# Replacements in a nanobody against a DUF424 domain-containing protein

The starting design was a 125-residue nanobody modelled against a DUF424 domain-containing protein from Candidatus Woesearchaeota. All structures and binding effects described here were computed, and none was measured.

Target sequence: MIVKTHISNDNKLILAICDNGLIGNKYEEGEKQLDLASSFYNGKKMEEEAVIELIEKAHIINAVGKDSVDCCLKAGVVDKNNIGRIKGIPYAYMVGF

Starting nanobody, numbered sequentially along its chain: EVQLVESGGGLVQPGGSLRLSCAASGVTYETLIVGWFRQAPGKGREFVATHFNIAGLGRTNYADSVKGRFTISRDNAGNSVYLQMNSLRAEDTAVYYCLFLSRVAPDSDELGYYWGQGTQVTVSS

The predicted pose of the binder on its target:
């Protein structure tokens, strides 16, 4: 998975997680658009075990793709009923407090 | 610099409506997330509603307790966020806070995570 870490001004961890095969692509469906060439997702390759460790520390998560969303589901941070889709591609997010 | 000011709270009877406003100043770069959270006396902050607009993909989410009654909206021209609250109940009594997550500079990976001071909503007979 490709993972971009963002740190907020109050030191909160924000994760952008994307499947390897999706990074750099752009998708459109009706009014929905998804630009995975965005700098928000422009991170580093990371193995699933390391991604799960980061997910446990994250305050905000934005995940795109089957592998990335499944990783968030395994970590228990997203609800299966709150998974969206664009062009068959699943996406999910979490905001904690 | 960045300042968020909530307004529109007050005392209302059960079943009534209120519209909360959040005016943001000093936010000059892309806003990725806007949202509303609330805190009742003696409890932690609770998620109410968020709108994500990241990489062109917008998604709105609500807490189950407010679905169908509350609506988040945004005035993109004015950096204002709103929460329309209908069919209010006693359990909606709380201080309501707005949230912005925005870039701090053009093309920066640094993000600003900003909260307002809160506005009191009291639902009582």
């Amino acid at each position: 998975m490709i993972v971009k870490t963002h740190i907020s001004n109050d030191n909160k961890l924000i994760l952008a997680i994307c499947d390897n095969g999706l990074i750099g692509n752009k998708y459109e469906e009706g009014e929905k658009q998804l630009d995975l060439a965005s700098s928000f997702y422009n991170g580093k390759k990371m193995e699933e075990e390391a991604v799960i460790e980061l997910i446990e520390k994250a305050h905000i998560i934005n995940a795109v793709g089957k592998d990335s969303v499944d990783c968030c589901l395994k970590a228990g941070v997203v609800d299966k009923n709150n998974i969206g889709r664009i062009k068959g591609i699943p996406y999910a997010y979490m905001v904690g407090f | 610099e960045v300042q968020l000011v909530e307004s529109g709270g007050g005392l209302v009877q059960p079943g009534g409506s209120l519209r909360l406003s959040c005016a943001a100043s000093g936010v000059t770069y892309e806003t990725l997330i806007v949202g509303w959270f609330r805190q009742a006396p003696g409890k932690g902050r609770e998620f109410v509603a968020t709108h994500f607009n990241i990489a062109g993909l917008g998604r709105t989410n609500y807490a189950d307790s407010v679905k169908g009654r509350f609506t988040i909206s945004r005035d993109n021209a004015g950096n204002s966020v709103y929460l329309q609250m209908n069919s209010l109940r006693a359990e909606d009594t709380a201080v309501y806070y707005c949230l912005f997550l925005s870039r701090v500079a053009p093309d920066s990976d640094e993000l600003g995570y900003y909260w307002g001071q809160g506005t009191q909503v009291t639902v009582s007979s």

The nanobody's CDR2 lay alongside a target strand, with A55 and L57 forming backbone hydrogen bonds to target D35 and Q33. Nearby, binder F52 and R59 rested on target Y93, while binder L32 and I54 met F40 on a target helix. CDR3 reached the target's N-terminal region, where binder D109 formed a salt bridge with K4, and L111 and Y113 were hydrogen-bonded to N9. Framework residues F37 and W115 covered target F97.

Each trial was compared with the parent sequence, meaning the best design up to that point.

## Trial 1: I54V

The CDR2 replacement I54V was predicted to be harmless. Valine, one carbon smaller than isoleucine, still lay against target F40, suggesting that either branched side chain could cover this ring. With no gain, the parent sequence was retained.

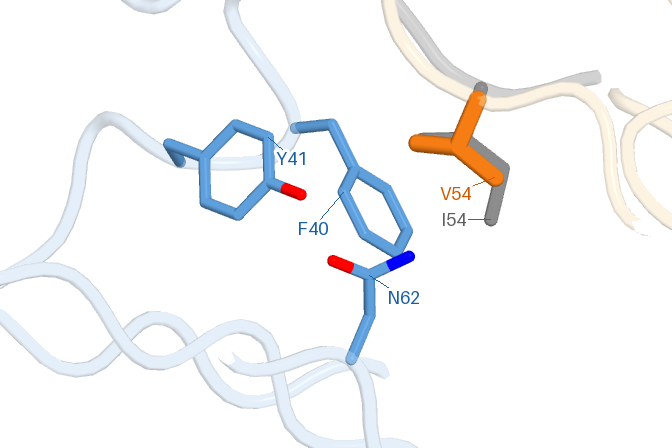
I54V near target F40, Y41 and N62, with the old side chain gray, the new one orange and target residues blue. Here and below, any dashes link polar atoms that lie close in one sampled model; the description keeps to bonds found in a majority of the models.

## Trial 2: T50V

Predicted binding was essentially unchanged by T50V, also in CDR2. Threonine had only grazed target Y93 and V95, and valine grazed V95 alone. Exchanging a hydroxyl for a methyl apparently mattered little at such a loose contact, and T50 stayed.

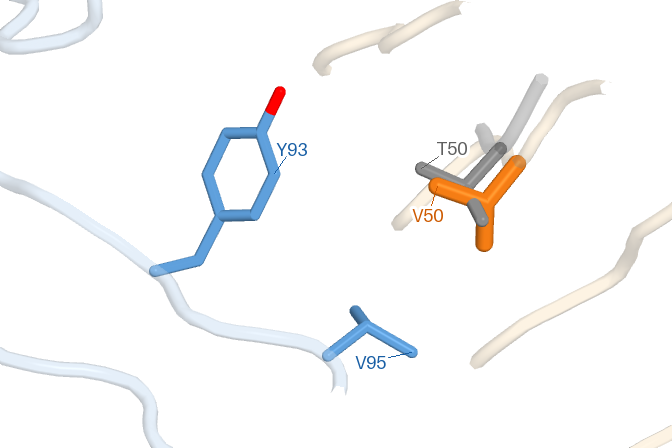
T50V beside target Y93 and V95.

## Trial 3: T50N

T50N was likewise predicted to be neutral. The polar asparagine made only glancing contact with target V95, while binder I54 gained contact with target N62. Neither the greasier nor the more polar option displaced threonine.

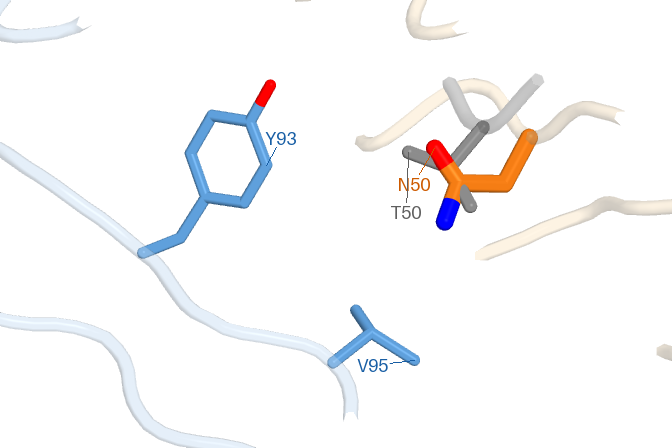
T50N with target Y93 and V95.

## Trial 4: L101Y

In CDR3, L101Y had little predicted effect on binding. Tyrosine kept leucine's contact with target I14 and extended to I60. Elsewhere, binder F47 took over from W115 against target F97, and binder Y113 left target K12. Gains and losses may have cancelled, and leucine was kept.

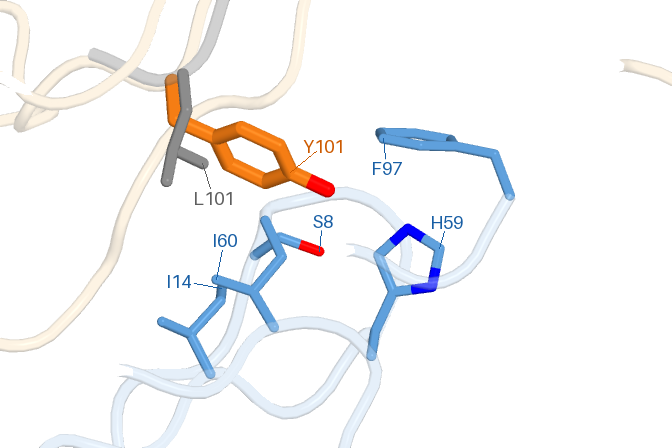
L101Y among target S8, I14, H59, I60 and F97.

## Trial 5: L32F

The CDR1 replacement L32F was predicted to be harmless but was not adopted. Phenylalanine leaned on target F40 as leucine had, so pairing aromatic rings offered no evident advantage. Binder L111 gained a backbone hydrogen bond to target I7, while binder F52 and L101 lost contact with target V95 and I14, respectively.

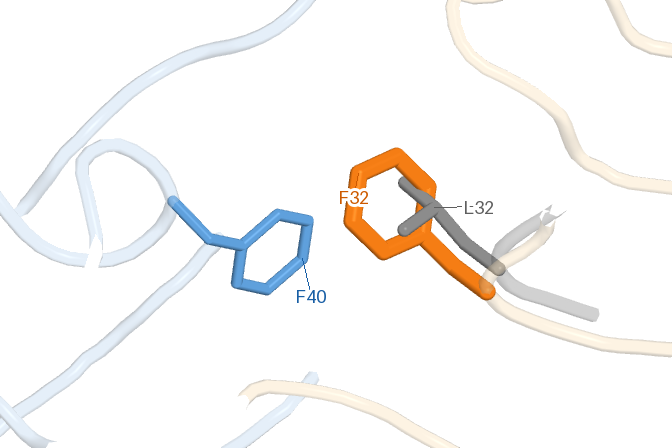
L32F next to target F40.

## Trial 6: L111V

L111V in CDR3 was predicted to weaken binding and was discarded. Leucine had rested on target H6 while its backbone bonded to that of N9. The variant could not be placed reliably on the target, so any explanation is tentative. Valine is shorter and branches closer to the main chain, which may have spoiled that fit.

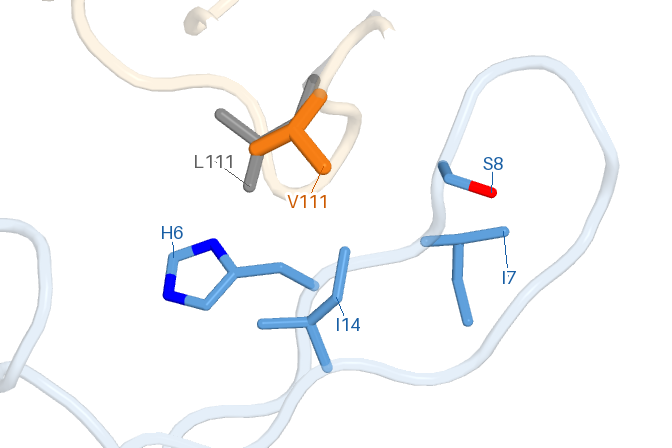
L111V near target H6, I7, S8 and I14.

## Trial 7: F52S

F52S left predicted binding about level, despite removing a large CDR2 ring. Phenylalanine had touched target I60, Y93 and V95, whereas serine reached only Y93. Binder I33 and T50 also settled against Y93, and binder R59 hydrogen-bonded to target N62, perhaps compensating. The ring appeared dispensable, though the parent sequence stood.

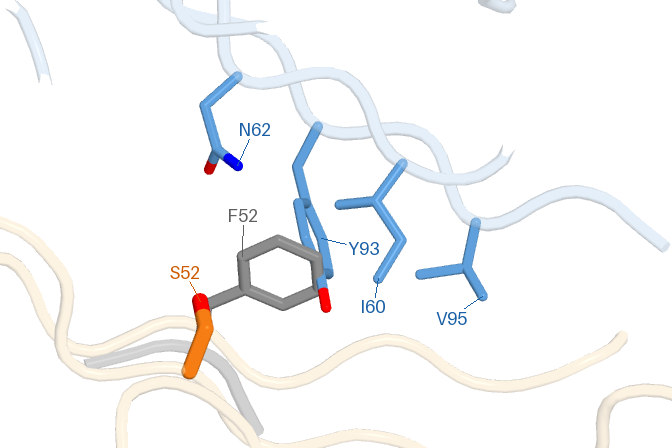
F52S facing target I60, N62, Y93 and V95.

## Trial 8: D109K

Reversing a CDR3 charge with D109K was predicted to be harmful. Aspartate had formed a salt bridge with target K4 and a backbone hydrogen bond to H6. Lysine would put like charges together, a plausible cause, although the variant yielded no trustworthy complex in which to check this. D109 remained.

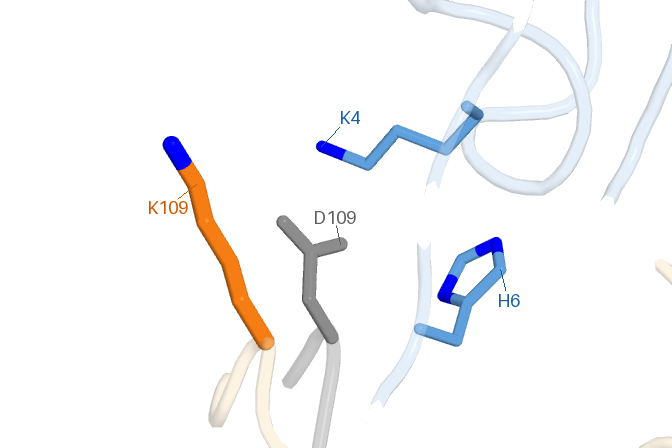
D109K near target K4 and H6.

## Trial 9: G112T

G112T, in CDR3, was predicted to neither strengthen nor weaken binding appreciably. Threonine made fuller contact with target N9, which glycine had merely brushed. Binder F52 also reached target N62, but binder L101 lost target I14. There was evidently room for a side chain, yet no benefit, so glycine stayed.

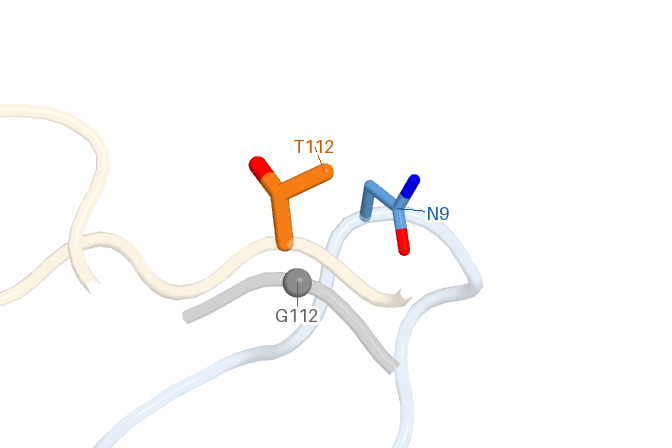
G112T beside target N9.

## Trial 10: A55R

Binding was predicted to weaken with A55R in CDR2, and the replacement was dropped. Alanine had sat against target Y41, with its backbone bonded to that of D35. Arginine might seem a natural partner for that aspartate, but no dependable binding arrangement emerged. Its bulk may have been incompatible with such a close backbone approach.

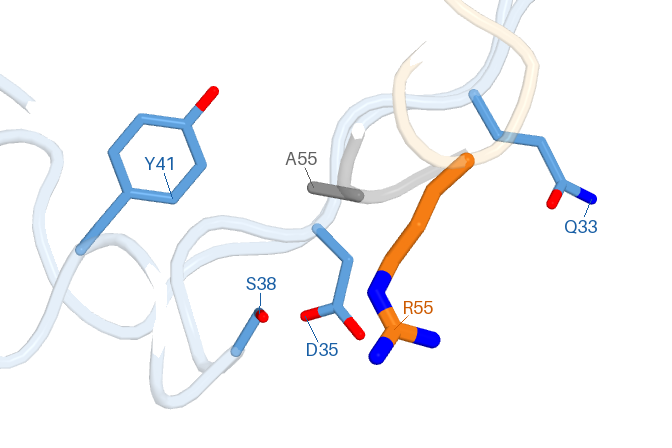
A55R near target Q33, D35, S38 and Y41.

## Trial 11: L111P+Y114R

The CDR3 pair L111P+Y114R was predicted to be harmful and was not kept. In the parent sequence, L111 had engaged target H6 and N9, while Y114 only skimmed N9. The variant's placement was uncertain. Proline lacks an amide hydrogen and restricts the backbone, which could have disrupted pairing with the target, but its effect could not be separated from that of Y114R.

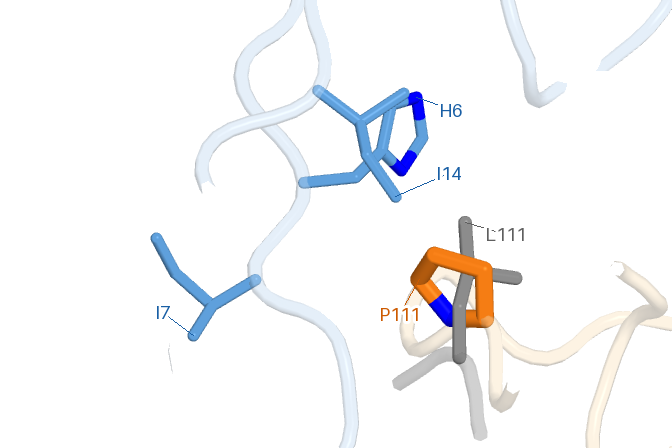
L111P near target H6, I7 and I14.

## Trial 12: L32I+D109G

Together, L32I+D109G in CDR1 and CDR3 were predicted to weaken binding, again without a reliable complex. Binder L32 had covered target F40, and D109 had paired with target K4. Glycine removes that charge and loosens the loop, an explanation consistent with D109K, although isoleucine may also have contributed. Neither replacement was carried forward.

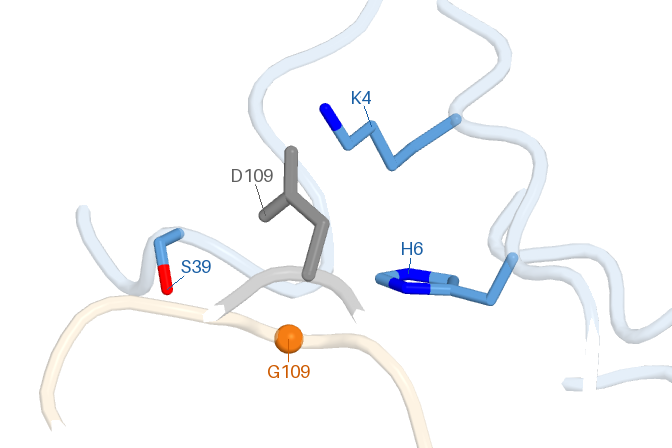
D109G near target K4, H6 and S39, with the variant laid onto the earlier design's pose.

## Trial 13: L57M

L57M in CDR2 was predicted to be harmless. Methionine preserved the backbone bond to target Q33 and the packing against L34 and Y91, and also reached V64 and I86. Another long, nonpolar side chain thus seemed to suit this site. Its extra reach was perhaps offset by binder F52 and L101 losing contacts, and L57 was retained.

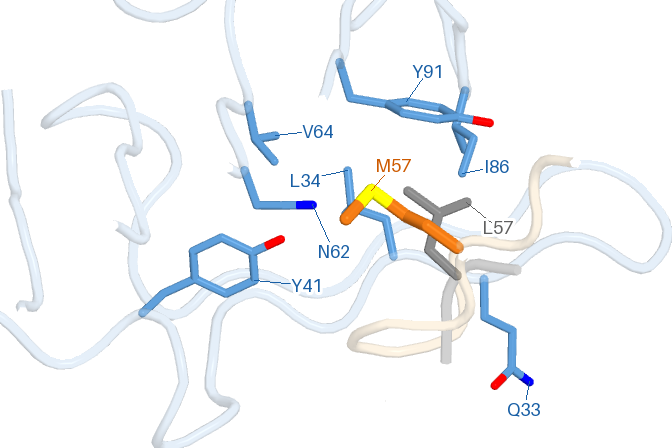
L57M among target Q33, L34, V64, I86 and Y91.

## Trial 14: F52Q

F52Q was predicted to strengthen binding. Glutamine gave up phenylalanine's contacts with target I60 and V95 but stayed against Y93 and formed a hydrogen bond to N62. Binder L111 also gained a backbone bond to target I7. A flexible side chain, longer than serine and slimmer than phenylalanine, may have fitted this partly polar site better. The variant became the parent sequence.

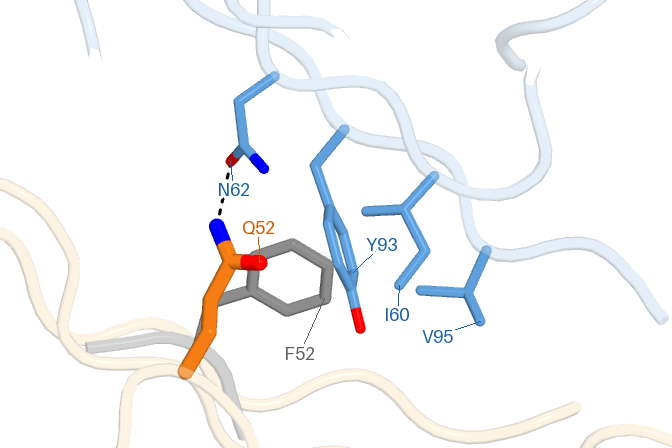
F52Q with target I60, N62, Y93 and V95.

## Trial 15: R59F

On that background, the CDR2 replacement R59F was predicted to be helpful and was carried forward. In the F52Q parent sequence, arginine had lain against target Y91 and Y93 without its original hydrogen bond to N82. Phenylalanine met the same tyrosines. An aromatic ring may have served better than an arginine lacking that polar partner, but the contacts alone did not explain the gain.

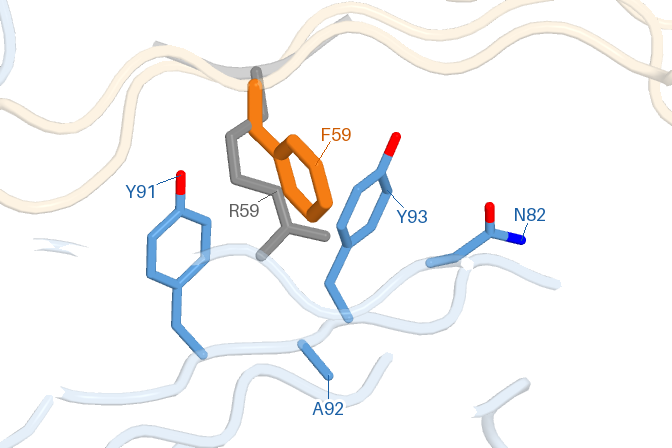
R59F near target N82, Y91, A92 and Y93.

## Trial 16: D109Y

D109Y was predicted to weaken binding and was rejected. Tyrosine abandoned the salt bridge with target K4, instead touching H6, S39 and F40 and hydrogen-bonding to S38. Meanwhile, binder L32 lost target F40 and binder L111 lost its packing on target H6. The new contacts apparently could not make up for the missing charge pair and the disturbed neighbors.

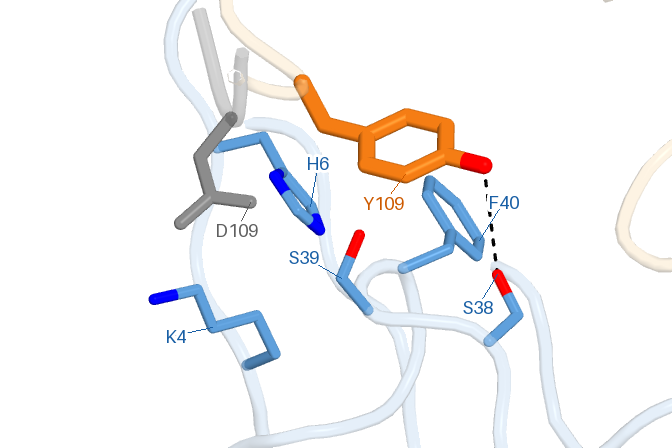
D109Y among target K4, H6, S38, S39 and F40.

## Trial 17: L57S

A large loss of binding was predicted for L57S, so leucine stayed. Serine scarcely reached target Q33 and L34, and both the backbone bond to Q33 and the contact with Y91 disappeared. Binder A55 also lost target Y41. Since methionine had been tolerated, nonpolar bulk here probably helped hold CDR2 against the target strand.

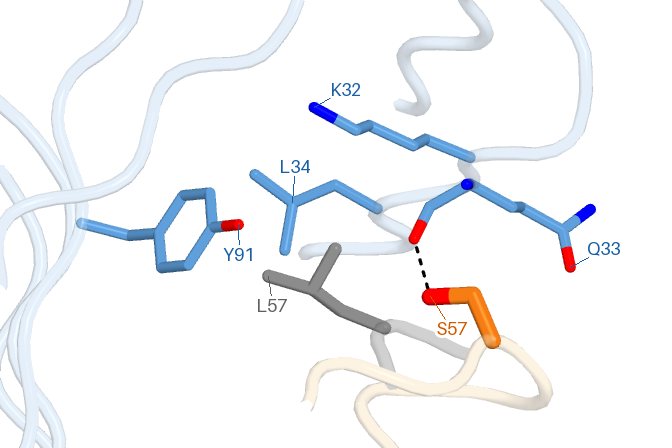
L57S beside target K32, Q33, L34 and Y91.

## Trial 18: Y113L

The CDR3 replacement Y113L was predicted to strengthen binding greatly, and it entered the parent sequence. Leucine kept tyrosine's contacts with target S8 and K12 and its backbone bond to N9. It gave up a hydrogen bond to the backbone of target G96 but gained packing against F97, while binder F37 regained target V95. A compact nonpolar side chain may have let these surfaces close together more snugly.

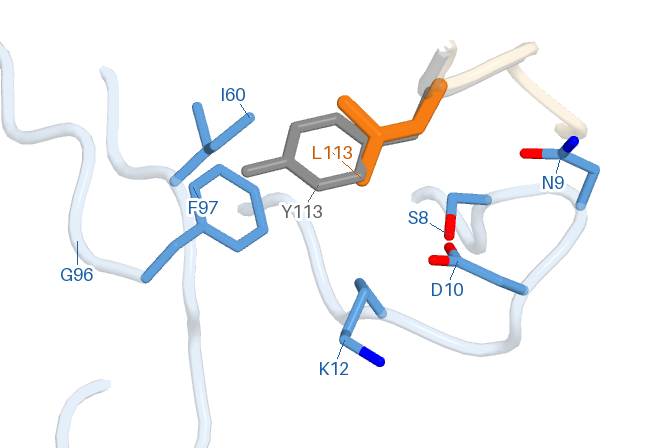
Y113L among target S8, N9, K12, G96 and F97.

## Trial 19: Q52M+F59R

The CDR2 pair Q52M+F59R was predicted to be helpful and was adopted. Methionine stayed on target Y93 but lost glutamine's hydrogen bond to N62. Arginine preserved phenylalanine's contacts with target Y91 and Y93, and added packing against N82 and a hydrogen bond to its backbone. Binder I54 and A55 gained contact with target Y41 and D35, respectively, and binder I33 shifted from target I60 to V95.

Neither replacement could be credited alone. Because the opposite exchange, R59F, had been favorable earlier, the preference at position 59 may have depended on its surroundings.

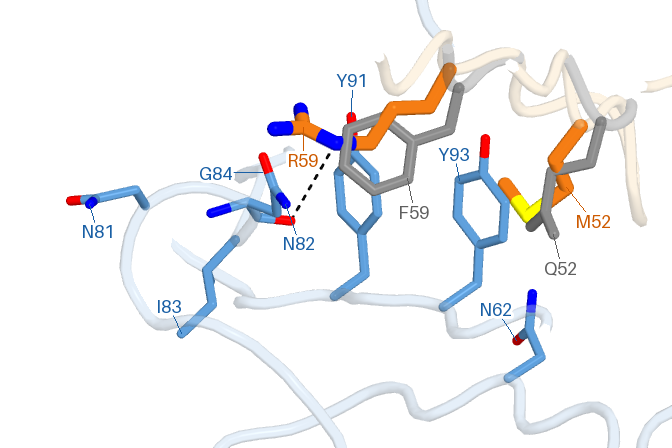
Q52M+F59R with target N62, N82, Y91 and Y93.

## The resulting design

The best design differed from the start by F52M+Y113L, position 59 having returned to arginine. It was predicted to bind far more strongly than the starting nanobody, and its interface was modelled with confidence.

Final sequence: EVQLVESGGGLVQPGGSLRLSCAASGVTYETLIVGWFRQAPGKGREFVATHMNIAGLGRTNYADSVKGRFTISRDNAGNSVYLQMNSLRAEDTAVYYCLFLSRVAPDSDELGLYWGQGTQVTVSS

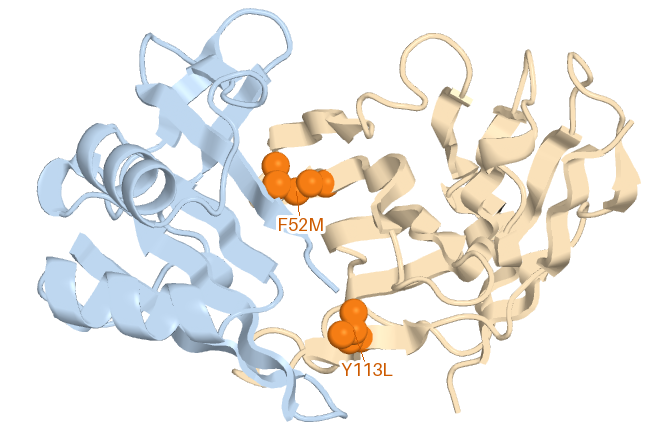
The whole final complex, with the target pale blue, the binder pale orange and side chains that differ from the start as orange spheres.

## What this target wants from a binder

The predictions favored backbone pairing with the target, supported by well-fitted side chains. In CDR2, this meant a small alanine at binder position 55, beside target D35, and leucine or methionine at 57, against target L34 and Y91. In CDR3, it meant aspartate at 109, opposite target K4, and leucine at 111, on target H6. Leucine at 113, reaching target F97, gave the only large predicted gain from a single replacement.

Over target Y93, the predictions favored a flexible, medium-length side chain at binder position 52: glutamine, or methionine when accompanied by R59. Position 59 accepted either phenylalanine or arginine against target Y91 and Y93, depending on context. Binder positions 32, 50, 54, 101 and 112 tolerated the single replacements tried without benefit.

The predictions argued against removing the negative charge at 109, shortening L111, placing bulky arginine at 55 and, especially, making 57 small and polar. Additional contacts alone did not ensure stronger predicted binding, particularly when they came at the expense of existing ones.